Mutating an antibody against a SulA-like domain from Vibrio

A phenylalanine sits beside an aspartate on a helix of the SulA-like leucine-rich domain-containing protein from Vibrio, offering an antibody Fv both a ring and a charge. All structures and outcomes here come from computer prediction rather than measurement.

Target sequence: MYQASAHNHFSNQVHPAIQQTCDIDFFDKLEVLSQQDQWILFTSECPKISSLDLTSSQVNPKKIIQMKPSHTQSELQIVVRAIKAGNASAIVASGKINIVNQNLLKQLAHEHHCEVFFL

Starting antibody: VH: QVQLQQPGAELVKPGASVKLSCKASGYTFTNFWINWVKQRPGQGLEWIGNISLGDGDTHYNEKFKNKATLTVDTSSSTAYMQLSSLTSDDSAVYYCANRSGSKSYWGQGTLVTVSA VL: DIVMTQAAPSVPVTPGESVSISCRSSKSLVSSFGFTYLYWFLQRPGQSPQLLIYRNSNRGSGVPDRFSGSGSGTAFTLRISRVEAEDVGVYYCLQNLGSTRTFGAGTKLELK

The two are predicted to dock like this:
Amino acid sequence: MYQASAHNHFSNQVHPAIQQTCDIDFFDKLEVLSQQDQWILFTSECPKISSLDLTSSQVNPKKIIQMKPSHTQSELQIVVRAIKAGNASAIVASGKINIVNQNLLKQLAHEHHCEVFFL
Amino acid sequence: QVQLQQPGAELVKPGASVKLSCKASGYTFTNFWINWVKQRPGQGLEWIGNISLGDGDTHYNEKFKNKATLTVDTSSSTAYMQLSSLTSDDSAVYYCANRSGSKSYWGQGTLVTVSA
Amino acid sequence: DIVMTQAAPSVPVTPGESVSISCRSSKSLVSSFGFTYLYWFLQRPGQSPQLLIYRNSNRGSGVPDRFSGSGSGTAFTLRISRVEAEDVGVYYCLQNLGSTRTFGAGTKLELK
Repeated sequence: MYQASAHNHFSNQVHPAIQQTCDIDFFDKLEVLSQQDQWILFTSECPKISSLDLTSSQVNPKKIIQMKPSHTQSELQIVVRAIKAGNASAIVASGKINIVNQNLLKQLAHEHHCEVFFL
Repeated sequence: QVQLQQPGAELVKPGASVKLSCKASGYTFTNFWINWVKQRPGQGLEWIGNISLGDGDTHYNEKFKNKATLTVDTSSSTAYMQLSSLTSDDSAVYYCANRSGSKSYWGQGTLVTVSA
Repeated sequence: DIVMTQAAPSVPVTPGESVSISCRSSKSLVSSFGFTYLYWFLQRPGQSPQLLIYRNSNRGSGVPDRFSGSGSGTAFTLRISRVEAEDVGVYYCLQNLGSTRTFGAGTKLELK
């Protein structure tokens, strides 16, 4: 297990430059979606989001729900259920869901007027 | 296309107040923030504060809390900044601006000149 | 209160060469999600500022790829390769962590 820290590992580690790959338009889209009537749901597998991150991006924190862990359902099953329930404008899940399933979830979300994001 | 419209200039006397406007158009966000920025002649940029056009929520730089008052008319999509008790130090260009992700939008700035 | 420091008030450059402009913050600008709330703006003579870089390393819309941003949580660099005459102006870093914003003092890019 290796960590990228401020202790002069930049040239020895390729991975610090790779960290920025997931930051496309995520918060920009959440800013818009947080102004709608529906919820923005984060799975428990996602990193915990702080109010500081939300206010830095101007997301409405009152629209954010961090879901509790499930002992009986996988993250994939939880996301499918949340999309179909129709109460969310966005669902944010972990990048541990493989790319084939991510693409299927994006298609399903589109059909249900919902966006899905993978961190 | 998002546009922010500001009047070009205001000439005001010391001790008076002035109310600067910033009319926004072409945006789609309900939570659209207008930031106010001061620039004295030949000097850098200073952030004064911001206000949401949607609900009027505000944030202020502590330095400007007793100088600037931000308000909004949501029906006209217009933000206002009132500067009080003007002195020569308040002579500056005042910009309104918004940054939404990869894009930023700036007014042309209002030149405020405080002169007897 | 986050202090933003641009130590160089001006940087001379010959057209066609590359230049780097530095900015430091008094506090880490990295959130718990790993996003860095550091921005770069250019103000050309007589113009309003324009966004160059958002969240440390992402180019703003319409910004040429000769502009790039990088840095750690408190030390940041704007690099301009193959400098052109239109790049003349003052470059400002901005922190946008949380509800407040703070500009650096600016670094003027001058052609030699």

Numbering runs sequentially along each chain. Antibody residues are marked heavy-chain or light-chain, and the partners they touch belong to the target. Initially, light-chain F33 and F35 rest on that phenylalanine, target F27, while light-chain R55 pairs with target D28.

The first variant carries heavy-chain G101A in CDR-H3, where glycine only grazes target D28. If this mutation is applied, predicted binding goes up. Alanine packs against D28, and its backbone hydrogen-bonds to target E31. The methyl group probably fills a small gap and steadies the loop. The mutation is kept.

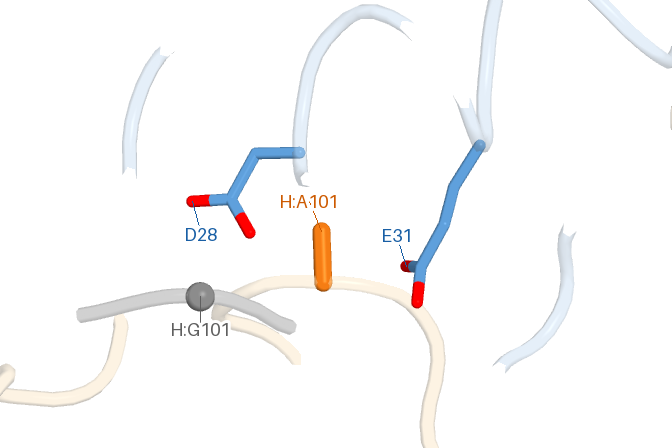
Heavy-chain G101A beside target D28 and E31, with the old side chain gray, the new one orange and target residues blue. Throughout, dashed lines are the polar contacts of just the one model drawn; the discussion ignores those that don't recur across predictions.

The next variant combines heavy-chain N31G and R99Y with light-chain Y39H. The asparagine hydrogen-bonds to target Q35, Q58 and V59 and lies against N60; the arginine brushes E31, S56 and Q58, and the tyrosine brushes S56. Predicted affinity is reduced. The antibody shifts, and none of the replacements makes a firm contact. Losing the asparagine's polar network is a plausible cause, though it is not tested alone.

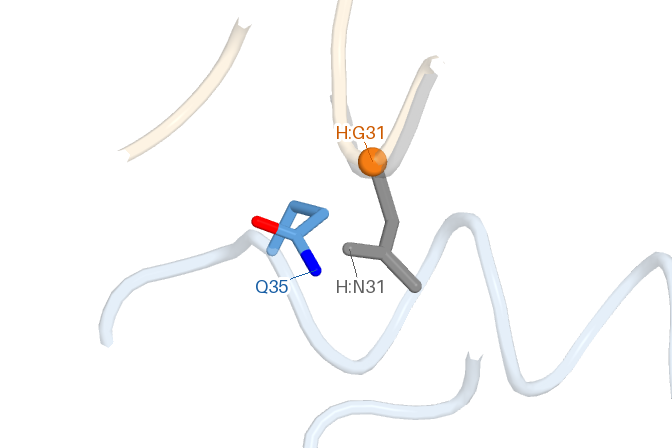
Heavy-chain N31G near target Q35, with the old antibody laid onto the new pose.

Light-chain Y37F removes a hydroxyl from a CDR-L1 tyrosine that hydrogen-bonds to target D53 and rests on D53 and S56. Placed in the best design so far, it shifts predicted binding sharply downward. No reliable bound arrangement emerges. Since the ring remains, the hydroxyl's bond to the aspartate appears important.

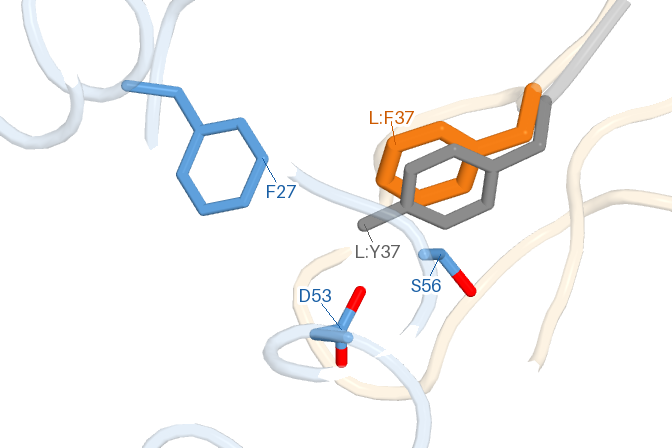
Light-chain Y37F laid onto the earlier pose, with target F27, D53 and S56.

Light-chain R55A and L97R come together. The arginine lies against target F27 and forms salt bridges with D28 and E31, while the leucine touches target L52. If both are applied, predicted binding falls steeply. The complex cannot be placed with confidence. Either removing a charge from the acidic helix or putting one against a hydrophobic residue could be responsible.

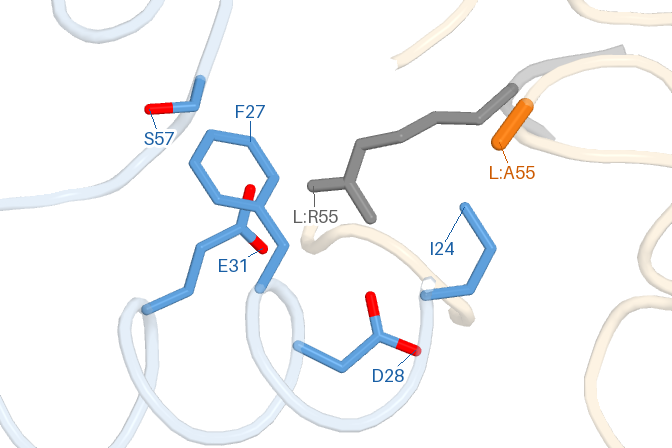
Light-chain R55A laid onto the earlier pose, with target F27, D28 and E31.

Light-chain F33Y and F35V alter neighboring CDR-L1 rings. The first touches target C22, P47, K48, I49 and D53, and the second C22, I24 and F27. Affinity is predicted to decline. Tyrosine reaches target F27, F42 and L119 and hydrogen-bonds to the P47 backbone, but valine retains only F27. The lost coverage may outweigh the new bond.

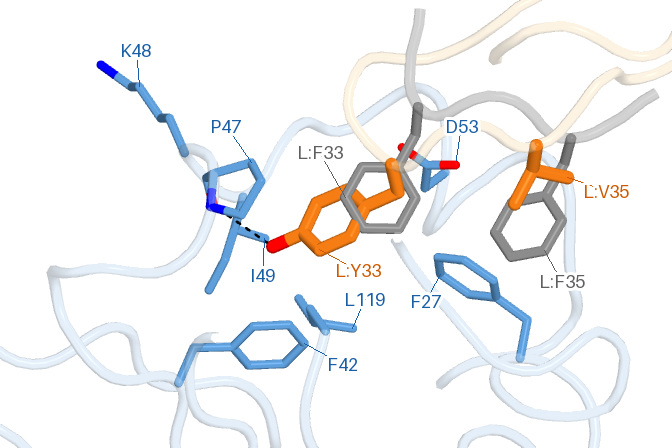
Light-chain F33Y and F35V among target F27, F42, P47 and L119.

Heavy-chain S100D replaces a serine in slight contact with target E31 and Q58. In the best design so far, this mutation strongly disfavors predicted binding. No dependable pose is found, plausibly because the new carboxylate repels E31.

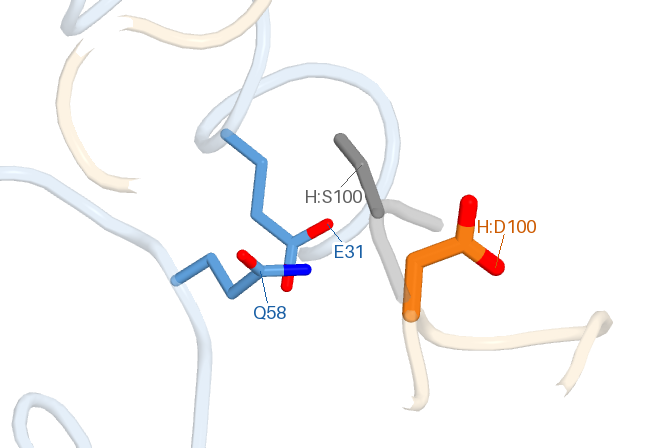
Heavy-chain S100D near target E31 and Q58.

Light-chain F33G and F35I return to the rings covering the target around I49 and F27. If they are applied, modelled binding goes down. Glycine makes only a backbone hydrogen bond to target D53, and isoleucine touches only F27. The smaller residues probably leave hydrophobic surface uncovered.

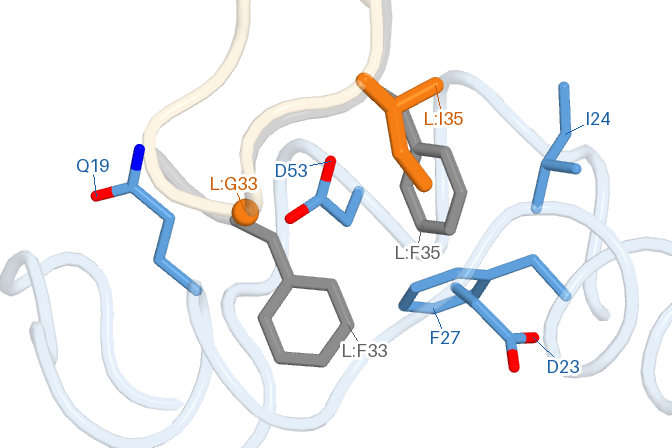
Light-chain F33G and F35I near target F27 and D53, with the old antibody laid onto the new pose.

Another variant joins light-chain G34L, R55M and S99N. The glycine backbone hydrogen-bonds to target Q20, the arginine bridges D28 and E31, and the serine skims T55. Expected affinity is greatly reduced. The docking becomes uncertain. Methionine offers length without charge, which again suggests a need for the salt bridges, although leucine might also distort the loop.

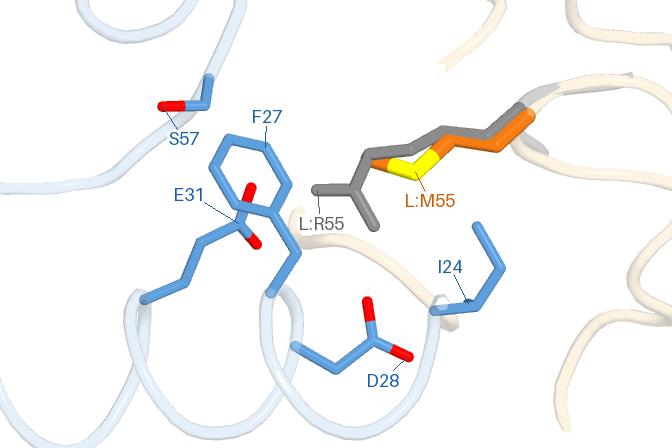
Light-chain R55M laid onto the earlier pose, with target F27, D28 and E31.

Heavy-chain S100L and light-chain F35Y change the serine near target E31 and Q58 and the ring on C22, I24 and F27. Added to the best design so far, they shift predicted binding favorably. The antibody repositions, and tyrosine stays on F27 while hydrogen-bonding to the backbone of target I24 and F26. Leucine has no stable contact. The new bonds may help, but the effects cannot be separated. Both mutations are carried forward.

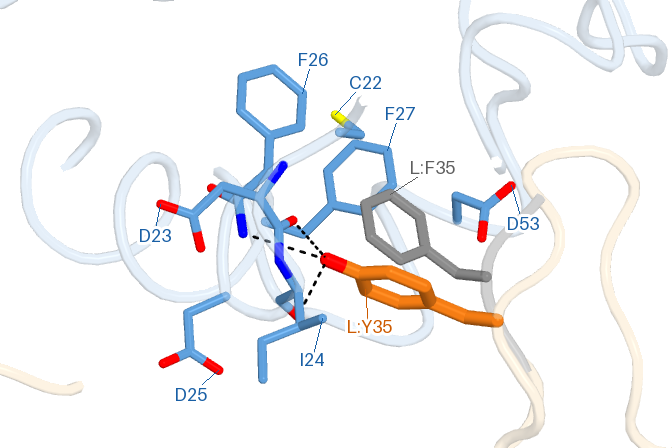
Light-chain F35Y beside target I24, F26 and F27.

Light-chain F33L replaces a ring that now touches target I18, C22, F26, F27, I49 and D53. If it is applied, predicted binding drops a long way. Leucine keeps only F27, I49 and D53, and light-chain Y35 loses its bond to target I24. A broad ring seems to suit this patch, though size alone cannot explain why the earlier glycine variant, in a different background, suffers less.

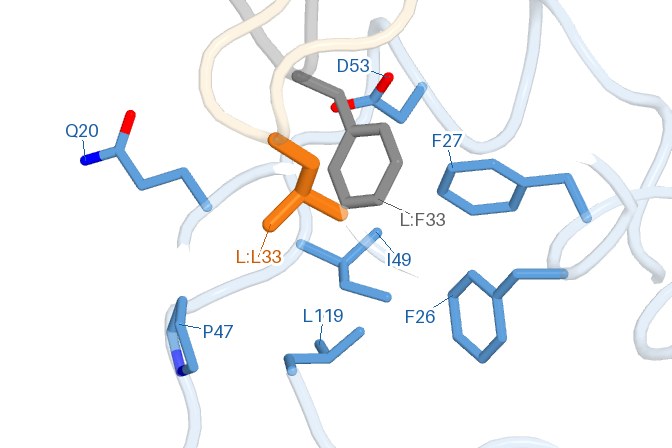
Light-chain F33L among target F26, F27, I49 and D53.

Heavy-chain K103V and S104D accompany light-chain N96A. The heavy-chain residues have no lasting target contact, and the asparagine only grazes target S56. Predicted affinity is improved. The replacements add no contacts themselves, but the pose moves: heavy-chain T30 meets target Q35, heavy-chain N98 hydrogen-bonds to Q58, and heavy-chain L100 settles against E31. Light-chain F33 leaves target F26 and F27. The benefit seems indirect, perhaps through loop shape, and all three mutations are retained.

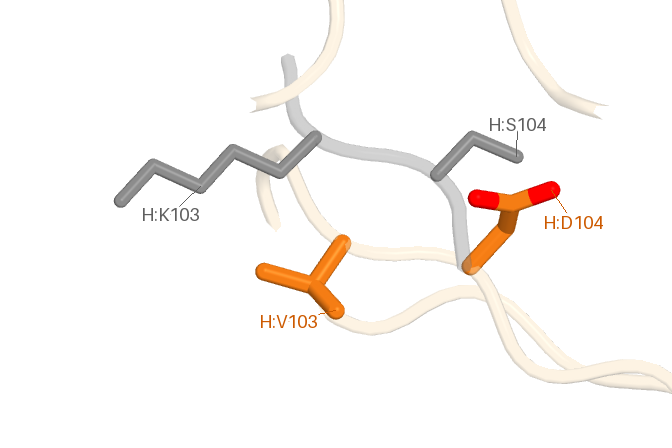
Heavy-chain K103V and S104D, with no target residue close enough to draw.

Heavy-chain S52L changes a serine with no regular target contact, and light-chain S32D one that brushes target S50 and D53. Placed in the best design so far, they leave predicted binding about where it was. Despite a shift in pose, leucine remains unengaged and aspartate peripheral, which may explain the tolerance. Neither is kept.

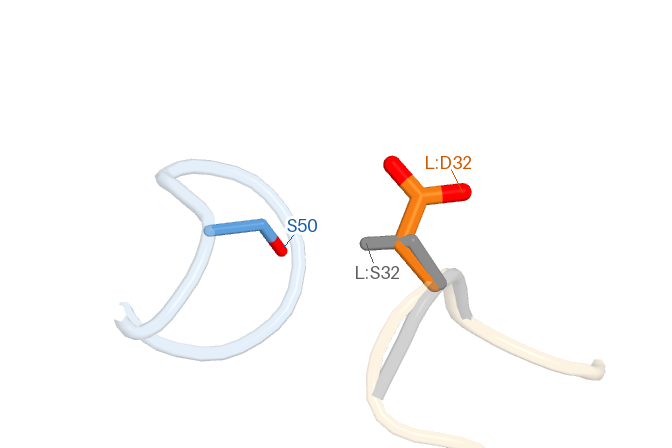
Light-chain S32D near target S50, with the old antibody laid onto the new pose.

Heavy-chain T30L and L100R follow. Threonine hydrogen-bonds to the target Q35 backbone, and leucine lies against E31, V32, Q35 and Q58. If both are applied, computed binding goes down. The new leucine touches Q35 without the bond. Arginine forms a salt bridge with E31, but heavy-chain R99 loses its own, so the variant seems to exchange one bridge for another while giving up packing.

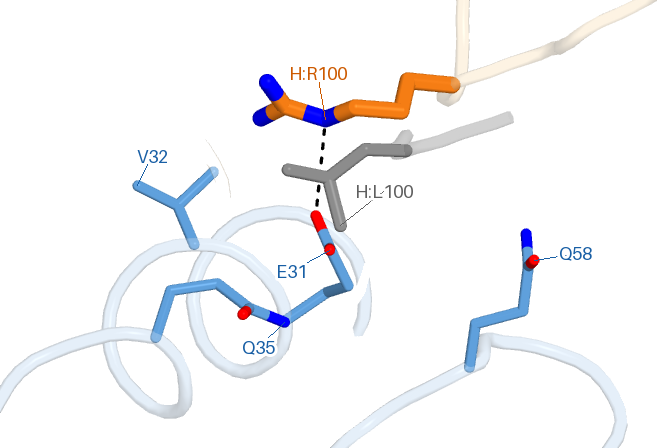
Heavy-chain L100R among target E31, V32, Q35 and Q58.

Light-chain Y35F restores the original ring where tyrosine now rests only on target F27. Predicted affinity is essentially unchanged. Phenylalanine covers F27 and also C22, suggesting that the hydroxyl is dispensable in this pose. The best design so far keeps its tyrosine.

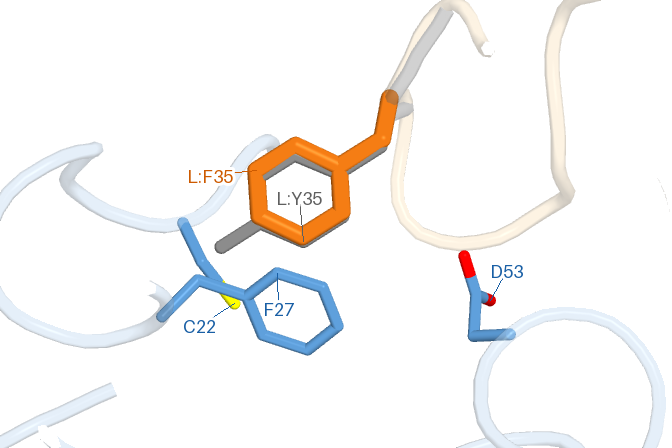
Light-chain Y35F near target C22 and F27, with the old antibody laid onto the new pose.

Heavy-chain L100S and A101G are then combined with light-chain Y35F. Leucine covers target E31, V32, Q35 and Q58, alanine engages D28 and E31, and tyrosine touches F27. In the best design so far, these reversions shift predicted binding heavily for the worse. The pose changes, and serine and glycine merely skim the helix, while phenylalanine stays on F27. Because the light-chain mutation alone is neutral, the loss probably comes from the heavy-chain pair.

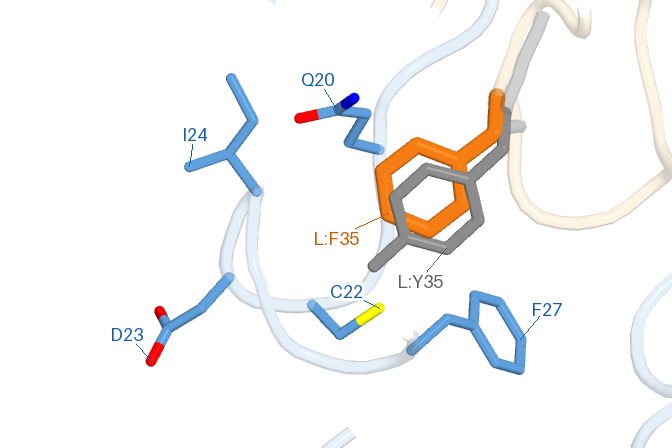
Light-chain Y35F near target Q20, C22 and F27, with the old antibody laid onto the new pose.

Heavy-chain W33F comes with light-chain S31Y and R55E. Tryptophan rests on target Q58, serine hydrogen-bonds to D53, and arginine pairs with D28 and E31. If these are applied, predicted binding plunges. No convincing complex forms. Glutamate facing the acidic helix is a likely cause, although the other mutations may contribute.

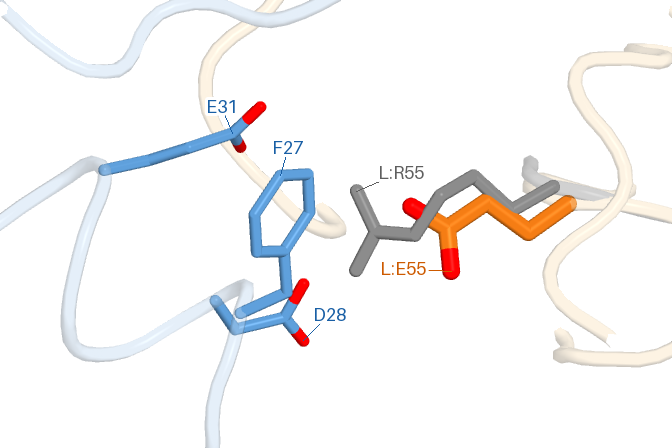
Light-chain R55E laid onto the earlier pose, with target F27, D28 and E31.

The best design overall carries heavy-chain S100L, G101A, K103V and S104D with light-chain F35Y and N96A. It is predicted to bind far better than the starting antibody, with moderate confidence in the modelled interface.

Final antibody: VH: QVQLQQPGAELVKPGASVKLSCKASGYTFTNFWINWVKQRPGQGLEWIGNISLGDGDTHYNEKFKNKATLTVDTSSSTAYMQLSSLTSDDSAVYYCANRLASVDYWGQGTLVTVSA VL: DIVMTQAAPSVPVTPGESVSISCRSSKSLVSSFGYTYLYWFLQRPGQSPQLLIYRNSNRGSGVPDRFSGSGSGTAFTLRISRVEAEDVGVYYCLQALGSTRTFGAGTKLELK

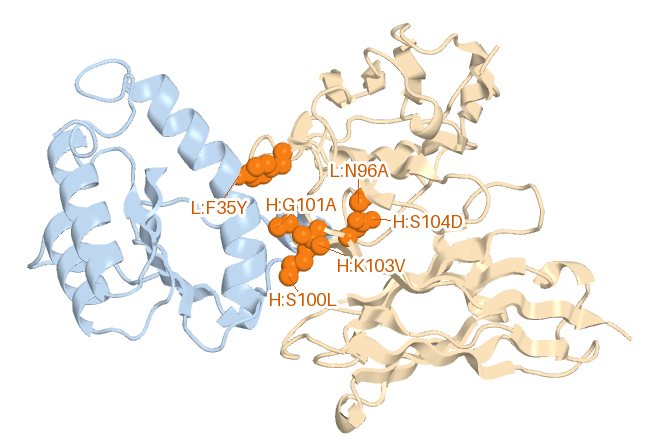
The final complex, with the target pale blue, the antibody pale orange and the changed side chains as orange spheres.

Against this target, the predictions favor aromatic cover for the hydrophobic surface: phenylalanine at light-chain 33 near target P47 and I49, and tyrosine or phenylalanine at light-chain 35 over F27. Target D53 calls for a hydrogen-bond donor, most clearly the hydroxyl of light-chain Y37.

Along the acidic helix, the predictions favor arginine at light-chain 55 facing target D28 and E31, although every replacement there comes with other mutations. They also favor nonpolar packing from heavy-chain L100 and A101, with heavy-chain T30, N31 and N98 supplying polar contacts to target Q35 and Q58. The changes to avoid are acidic side chains facing target D28 or E31, smaller residues in place of the CDR-L1 rings, and loss of the tyrosine hydroxyl at target D53.